The starting design, a helical minibinder of 71 residues, had no reliably predicted position on its target, bacterial holo-[acyl-carrier-protein] synthase.

Target sequence: MNIGIDIIEVARIELSHAKYGRKFLERVLTDSEIAYCLSKSNPFESIAARFACKEAIGKALGTGISKDFGFHSVEISNDKFGKPVVKVRGKVKGLLRKKIHLSLSHTHDYAVAVAVIEP

Starting binder: DEAERRRRRFARRLVDLVIRYYVSGASKEELQELIAEMADEGFDRERVEEAVERALSEGDFDRLLEELEAQ

Backbone model:
Amino acid sequence: MNIGIDIIEVARIELSHAKYGRKFLERVLTDSEIAYCLSKSNPFESIAARFACKEAIGKALGTGISKDFGFHSVEISNDKFGKPVVKVRGKVKGLLRKKIHLSLSHTHDYAVAVAVIEP
Amino acid sequence: DEAERRRRRFARRLVDLVIRYYVSGASKEELQELIAEMADEGFDRERVEEAVERALSEGDFDRLLEELEAQ
Repeated sequence: MNIGIDIIEVARIELSHAKYGRKFLERVLTDSEIAYCLSKSNPFESIAARFACKEAIGKALGTGISKDFGFHSVEISNDKFGKPVVKVRGKVKGLLRKKIHLSLSHTHDYAVAVAVIEP
Repeated sequence: DEAERRRRRFARRLVDLVIRYYVSGASKEELQELIAEMADEGFDRERVEEAVERALSEGDFDRLLEELEAQ
């Protein structure tokens, strides 16, 4: 499977953070991602977008979040033009030497992500 | 050892799946299937189910991981 899509309600991310605090963020994001997202005026939109990206990559792998691909297996950042970029952390079967393309969008209410893994 | 690493992987998978269930609405079938796999690997099914119920009610995913790793 080479393509994955995910959509998430921003409110569910917000409720999870309200209930569980920073520990929730640490389970689903890297420290760098947390710092970036919390610097934004609307942090939960950025957090939801990254959650959706990780889900979409897992779907493109065909595994979802699994024993071989977790929330910390990748780190989402932005290049100097604002384009989302994926950094693979460690050894992930199916991602070794693969090009991963991401596209994401969000509103106040929803974040959506598409991931394409080139063969 | 190898058995301990395997059990840690199962514990982390369950925590991630519980988070996904809470945030995205992952299916109950996925949860039950993983819990069944964990029982086959030597986890106490009843203790796992109780820990998941507590995590969903109280929201303490770190406690869930600790309880699973203690089995």

All structures and binding outcomes here were computed, so they are plausible estimates rather than measurements. Each variant was made from the best design so far, called the template, and compared with it. Residues belong to the binder unless identified as the target's.

## Variant 1

Tyrosine went in place of Arg13 and alanine in place of Val52, neither of which had defined contacts. With these mutations introduced, predicted affinity fell. The binder still lacked a clear position, so no contacts explained the result.

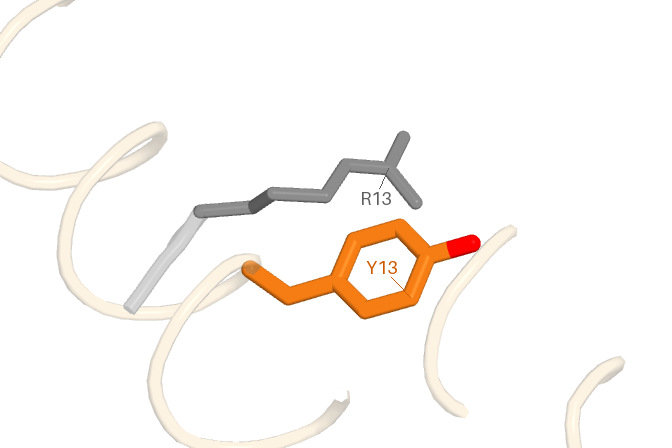
Tyrosine (orange) in place of Arg13 (gray), with the old binder overlaid on the new pose and no target residues (blue elsewhere) near enough to draw. These views use one predicted model apiece and draw its polar contacts as dashes; the text follows the consensus of the predictions, so the two can differ.

## Variant 2

Glutamate went in place of Arg12 and arginine in place of Glu30, again without defined contacts beforehand. The prediction was that binding would improve, and this variant became the template. Glu12 made a backbone hydrogen bond with target Arg27, and Arg30 formed a salt bridge with target Glu55. Both charge reversals plausibly suited these oppositely charged neighbors, but neither was tested alone.

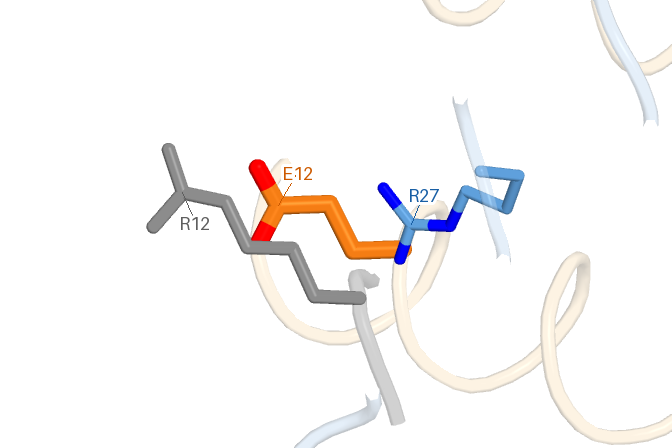
Glutamate in place of Arg12, beside target Arg27.

## Variant 3

Glutamine went in place of Arg13, which had touched target Ser66 and hydrogen-bonded to the backbone of target Ile65, and methionine in place of Phe61, which had rested on target Tyr20. The modelled variant engaged the target less strongly than the template did. Its position became uncertain, perhaps because two separate footholds were disturbed.

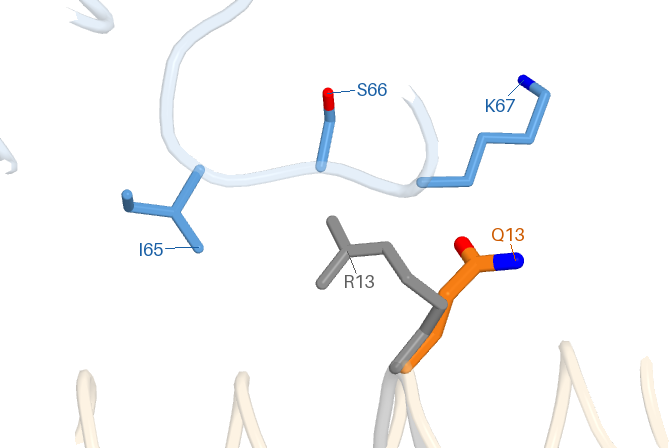
Glutamine in place of Arg13, with target Ile65, Ser66 and Lys67.

## Variant 4

Alanine went in place of Tyr22, which had grazed target Arg12, Ser16 and Tyr20. Threonine in place of Ser24 and glutamate in place of Ser57 changed residues without lasting contacts. With these introduced, predicted affinity rose, and all three were kept.

The binder shifted, setting Ala22 against target Tyr20 and Thr24 against target Phe51. Phe10 and Arg13 reached target Lys67, while Ile19 and Val23 lost some contacts. Less bulk at 22 and an extra methyl at 24 may together have seated the first helix better.

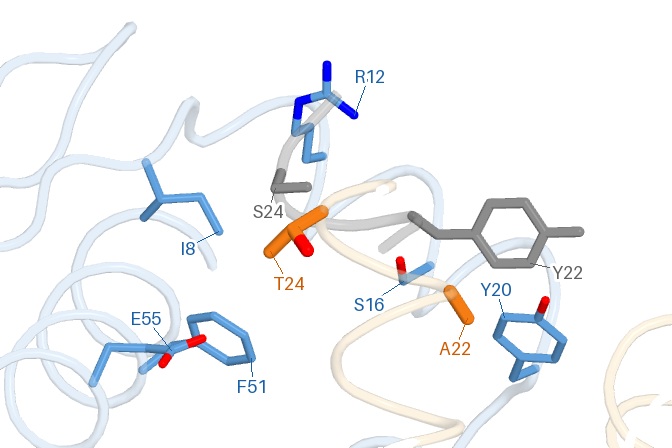
Alanine in place of Tyr22 and threonine in place of Ser24, with target Arg12, Ser16, Tyr20 and Phe51.

## Variant 5

Histidine went in place of Arg13, glutamate in place of Val23 and phenylalanine in place of Gly59. Arg13 had lain along target Ser66, Lys67 and Gly70, Val23 against target Phe24 and Phe51, and Gly59 near target Tyr20. Binding was predicted to weaken. The binder sat differently, with His13 disengaged, Glu23 on target Thr107, and Phe59 on target Phe51, Glu55 and Phe71. A carboxylate probably suited valine's aromatic surroundings poorly.

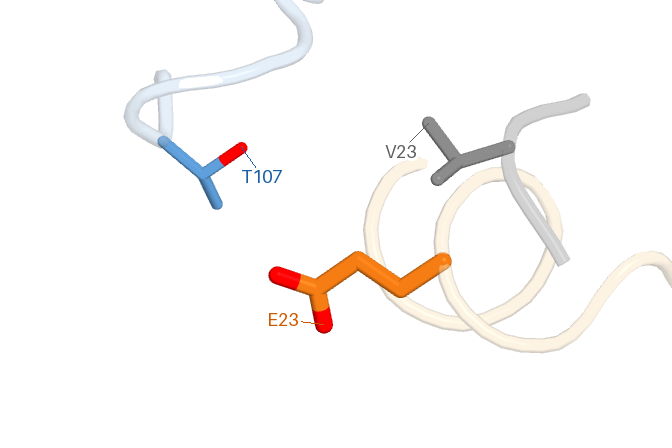
Glutamate in place of Val23, near target Thr107, with the old binder overlaid.

## Variant 6

Glutamate went in place of Val15, methionine in place of Arg30 and serine in place of Ala55. Val15 had touched target Arg27, Arg30 had hydrogen-bonded to the backbone of target Thr63, and Ala55 had no steady partner. In the prediction, this variant engaged the target less strongly than the template did. Glu15 gained a salt bridge to target Arg27 and Met30 met target Ile65, but these may not have repaid the lost hydrogen bond and the contacts lost by Phe10 and Arg13.

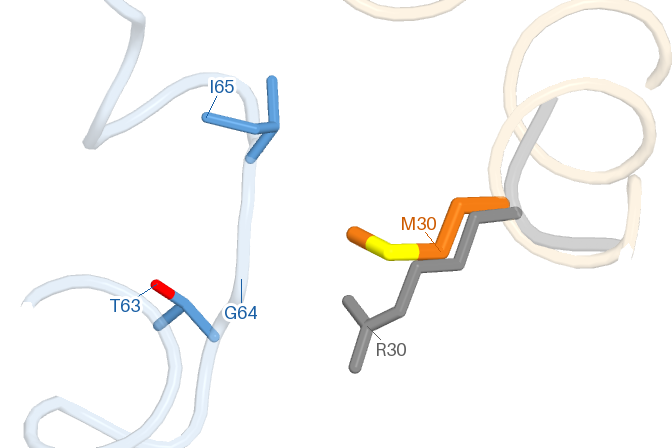
Methionine in place of Arg30, with target Thr63, Gly64 and Ile65.

## Variant 7

Tryptophan went in place of Val15, which had leaned on target Arg27. Lysine in place of Glu37 and phenylalanine in place of Gly59 changed residues that brushed target Lys67 and Tyr20, respectively. With these introduced, computed affinity fell sharply. Trp15 lay on another surface, including target Leu104 and Val114, suggesting that the added bulk fitted the earlier arrangement badly.

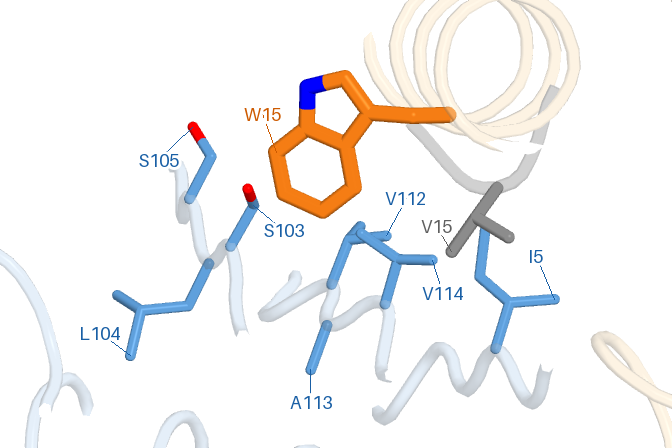
Tryptophan in place of Val15, near target Leu104 and Val114, with the old binder overlaid.

## Variant 8

Asparagine went in place of Asp16, and tryptophan in place of Phe61, the partner of target Tyr20. Asp16 had formed a salt bridge with target Arg27 and a hydrogen bond to the backbone of target Phe71. Binding was predicted to weaken. Neutral Asn16 touched target Ile65 and Phe71 but made neither bond, a loss that possibly outweighed Trp61's added reach to target Lys23 and Arg27.

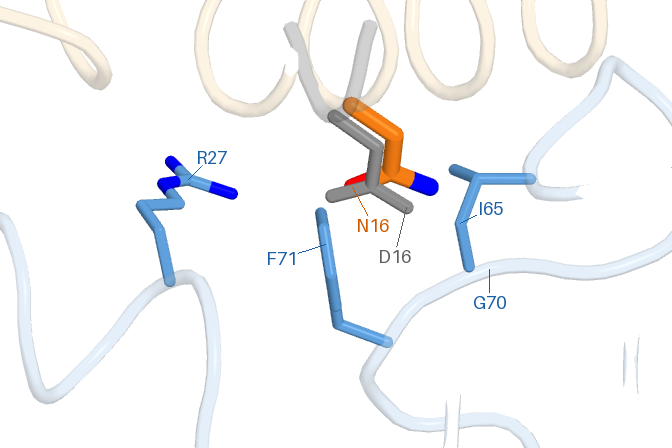
Asparagine in place of Asp16, with target Arg27, Ile65 and Phe71.

## Variant 9

Phenylalanine went in place of Glu12, which had skimmed target Arg27, and glutamine in place of Asp16, which had linked target Arg27 and Phe71. The modelled variant engaged the target far less strongly than the template did. No dependable placement remained, perhaps because two negative charges near that arginine were gone.

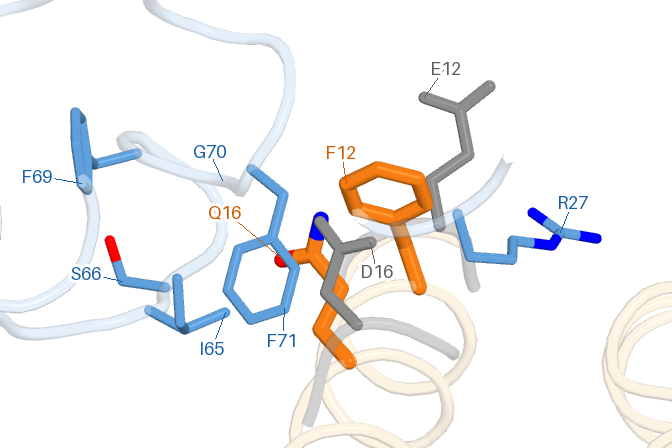
Phenylalanine in place of Glu12 and glutamine in place of Asp16, with target Arg27 and Phe71.

## Variant 10

Tyrosine went in place of Asp16 and glutamine in place of Asp62, the salt-bridge partners of target Arg27 and Lys23, respectively. With these introduced, predicted affinity dropped steeply, and the binder's position was unresolved. These basic target residues seemed to favor acidic partners, although Asp16 was never mutated alone.

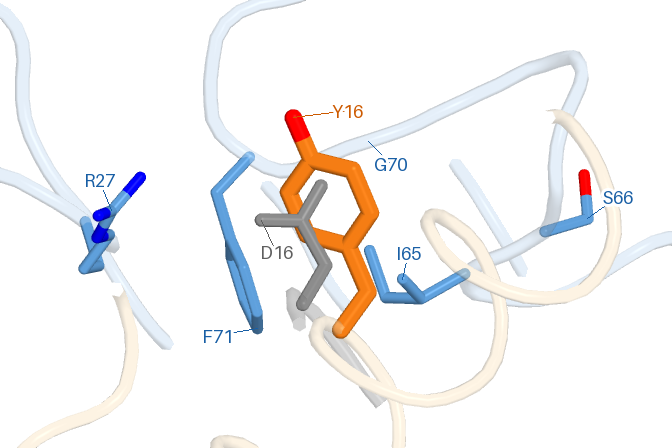
Tyrosine in place of Asp16, with target Arg27, Ile65 and Phe71.

## Variant 11

Tyrosine went in place of Arg13, which had contacted target Ser66, Lys67 and Gly70, and threonine in place of Glu58, which had no regular partner. Binding was predicted to improve, and both mutations entered the template.

Tyr13 covered target Ile65, Ser66 and Lys67, and Thr58 grazed target Tyr20. Arg9 paired with target Asp68 and Arg30 bonded to the backbone of target Ile65, though Asp16 lost its hydrogen bond. The broad ring may have suited this target loop. It had also appeared in variant 1, so any benefit apparently depended on the surrounding sequence.

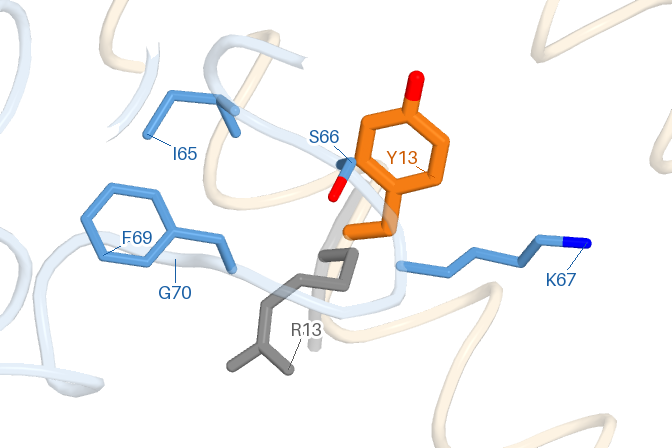
Tyrosine in place of Arg13, with target Ile65, Ser66 and Lys67.

## Variant 12

Glycine went in place of Leu17, arginine in place of Val23 and glutamate in place of Arg30. Leu17 had touched target Ile65, Val23 had met target Phe24 and Phe51, and Arg30 had bonded to the target backbone at Thr63 and Ile65. The computed variant engaged the target much less strongly than the template did, with no settled position. Each change was suspect, since glycine destabilizes helices, charge is costly to bury, and glutamate cannot donate arginine's hydrogen bonds.

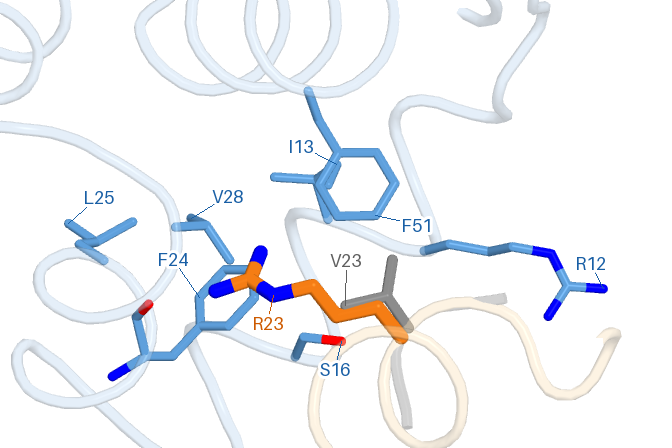
Arginine in place of Val23, overlaid on the template's pose, with target Phe24 and Phe51.

## Variant 13

Isoleucine went in place of Gly59, a loop residue that had brushed target Tyr20 and Lys23, and aspartate in place of Phe61, which had pressed against target Tyr20 and Arg27. With these introduced, predicted affinity fell greatly. No clear placement emerged, possibly because the loop stiffened and aromatic packing was lost.

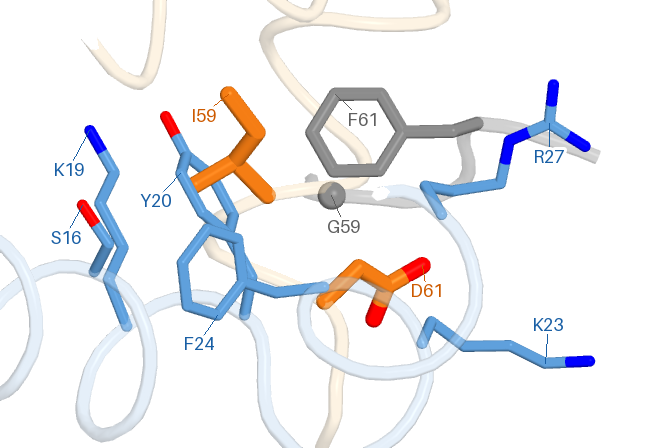
Isoleucine in place of Gly59 and aspartate in place of Phe61, overlaid on the template's pose, with target Tyr20, Lys23 and Arg27.

## Variant 14

Valine went in place of Ile19, which had rested on target Phe24 and Arg27, and leucine in place of Glu41, which had no lasting contact. Binding was predicted to improve, and both were carried forward. Val19 kept the same partners, Leu41 gained none, and Leu56 lost a backbone hydrogen bond with target Lys19. The contacts did not explain the gain.

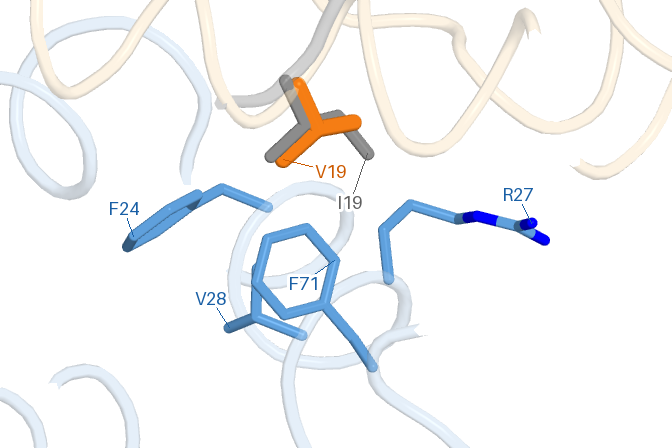
Valine in place of Ile19, with target Phe24 and Arg27.

## Variant 15

Lysine went in place of Arg9, glycine in place of Ser27 and glutamine in place of Leu64. Only Arg9 had reached the target, lightly, at Lys67 and Asp68. The modelled variant engaged the target far less strongly than the template did, and could not be placed reliably. Such light contacts explained little, and the binder's own fold may have suffered.

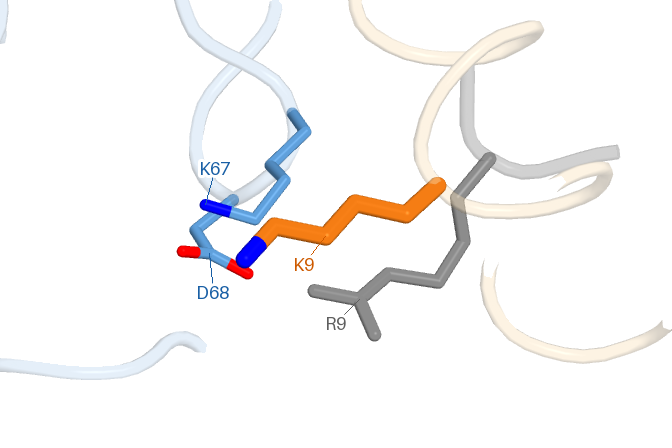
Lysine in place of Arg9, overlaid on the template's pose, with target Lys67 and Asp68.

## Variant 16

Phenylalanine went in place of Arg20, which had touched target Phe71 and formed a salt bridge with target Glu55, and arginine in place of Glu50, which had no steady contact. With these introduced, predicted affinity held about steady, and the template was retained. Phe20 lay against target Phe51, Glu55, Ile65 and Phe71, so broader packing perhaps offset the lost salt bridge.

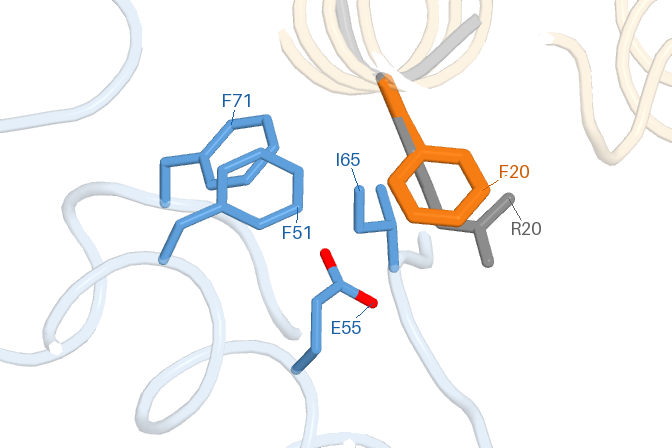
Phenylalanine in place of Arg20, with target Phe51, Glu55, Ile65 and Phe71.

## What the target favored

The best design was variant 14, which also carried the mutations of variants 2, 4 and 11. It had a confidently modelled interface and was predicted to bind far better than the start.

Final binder: DEAERRRRRFAEYLVDLVVRYAVTGASKERLQELIAEMADLGFDRERVEEAVERALETGDFDRLLEELEAQ

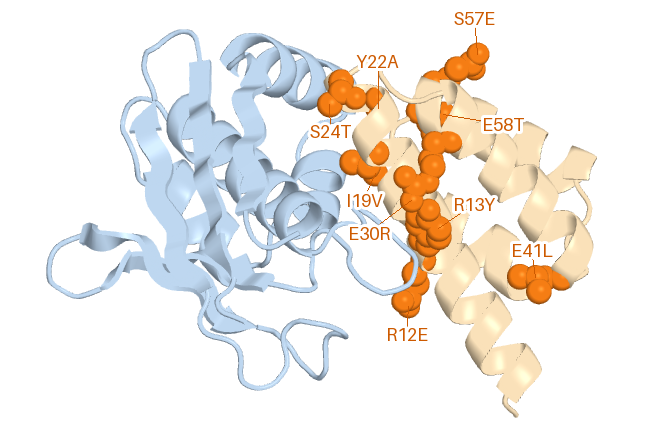
The final complex, with the target pale blue, the binder pale orange and side chains that differ from the start as orange spheres.

The binder's first helix carried most of the interface. The predictions favored compact side chains (Val19, Ala22, Val23 and Thr24) against the aromatic patch of target Tyr20, Phe24 and Phe51, and larger aromatic or aliphatic ones (Phe10, Tyr13 and Leu17) along the target loop from Ile65 to Lys67. Phe61 added a ring against target Tyr20 and Arg27.

Around this core, they favored arginine at 30 to bond with the target backbone, aspartate at 16 beside target Phe71, and acidic Asp60 and Asp62 opposite target Lys23 and Arg27. Position 20 accepted arginine or phenylalanine. They disfavored charge at 23, bulk at 59, and loss of Asp16, Arg30 or Phe61, though each of these lessons was inferred from mutations made in combination.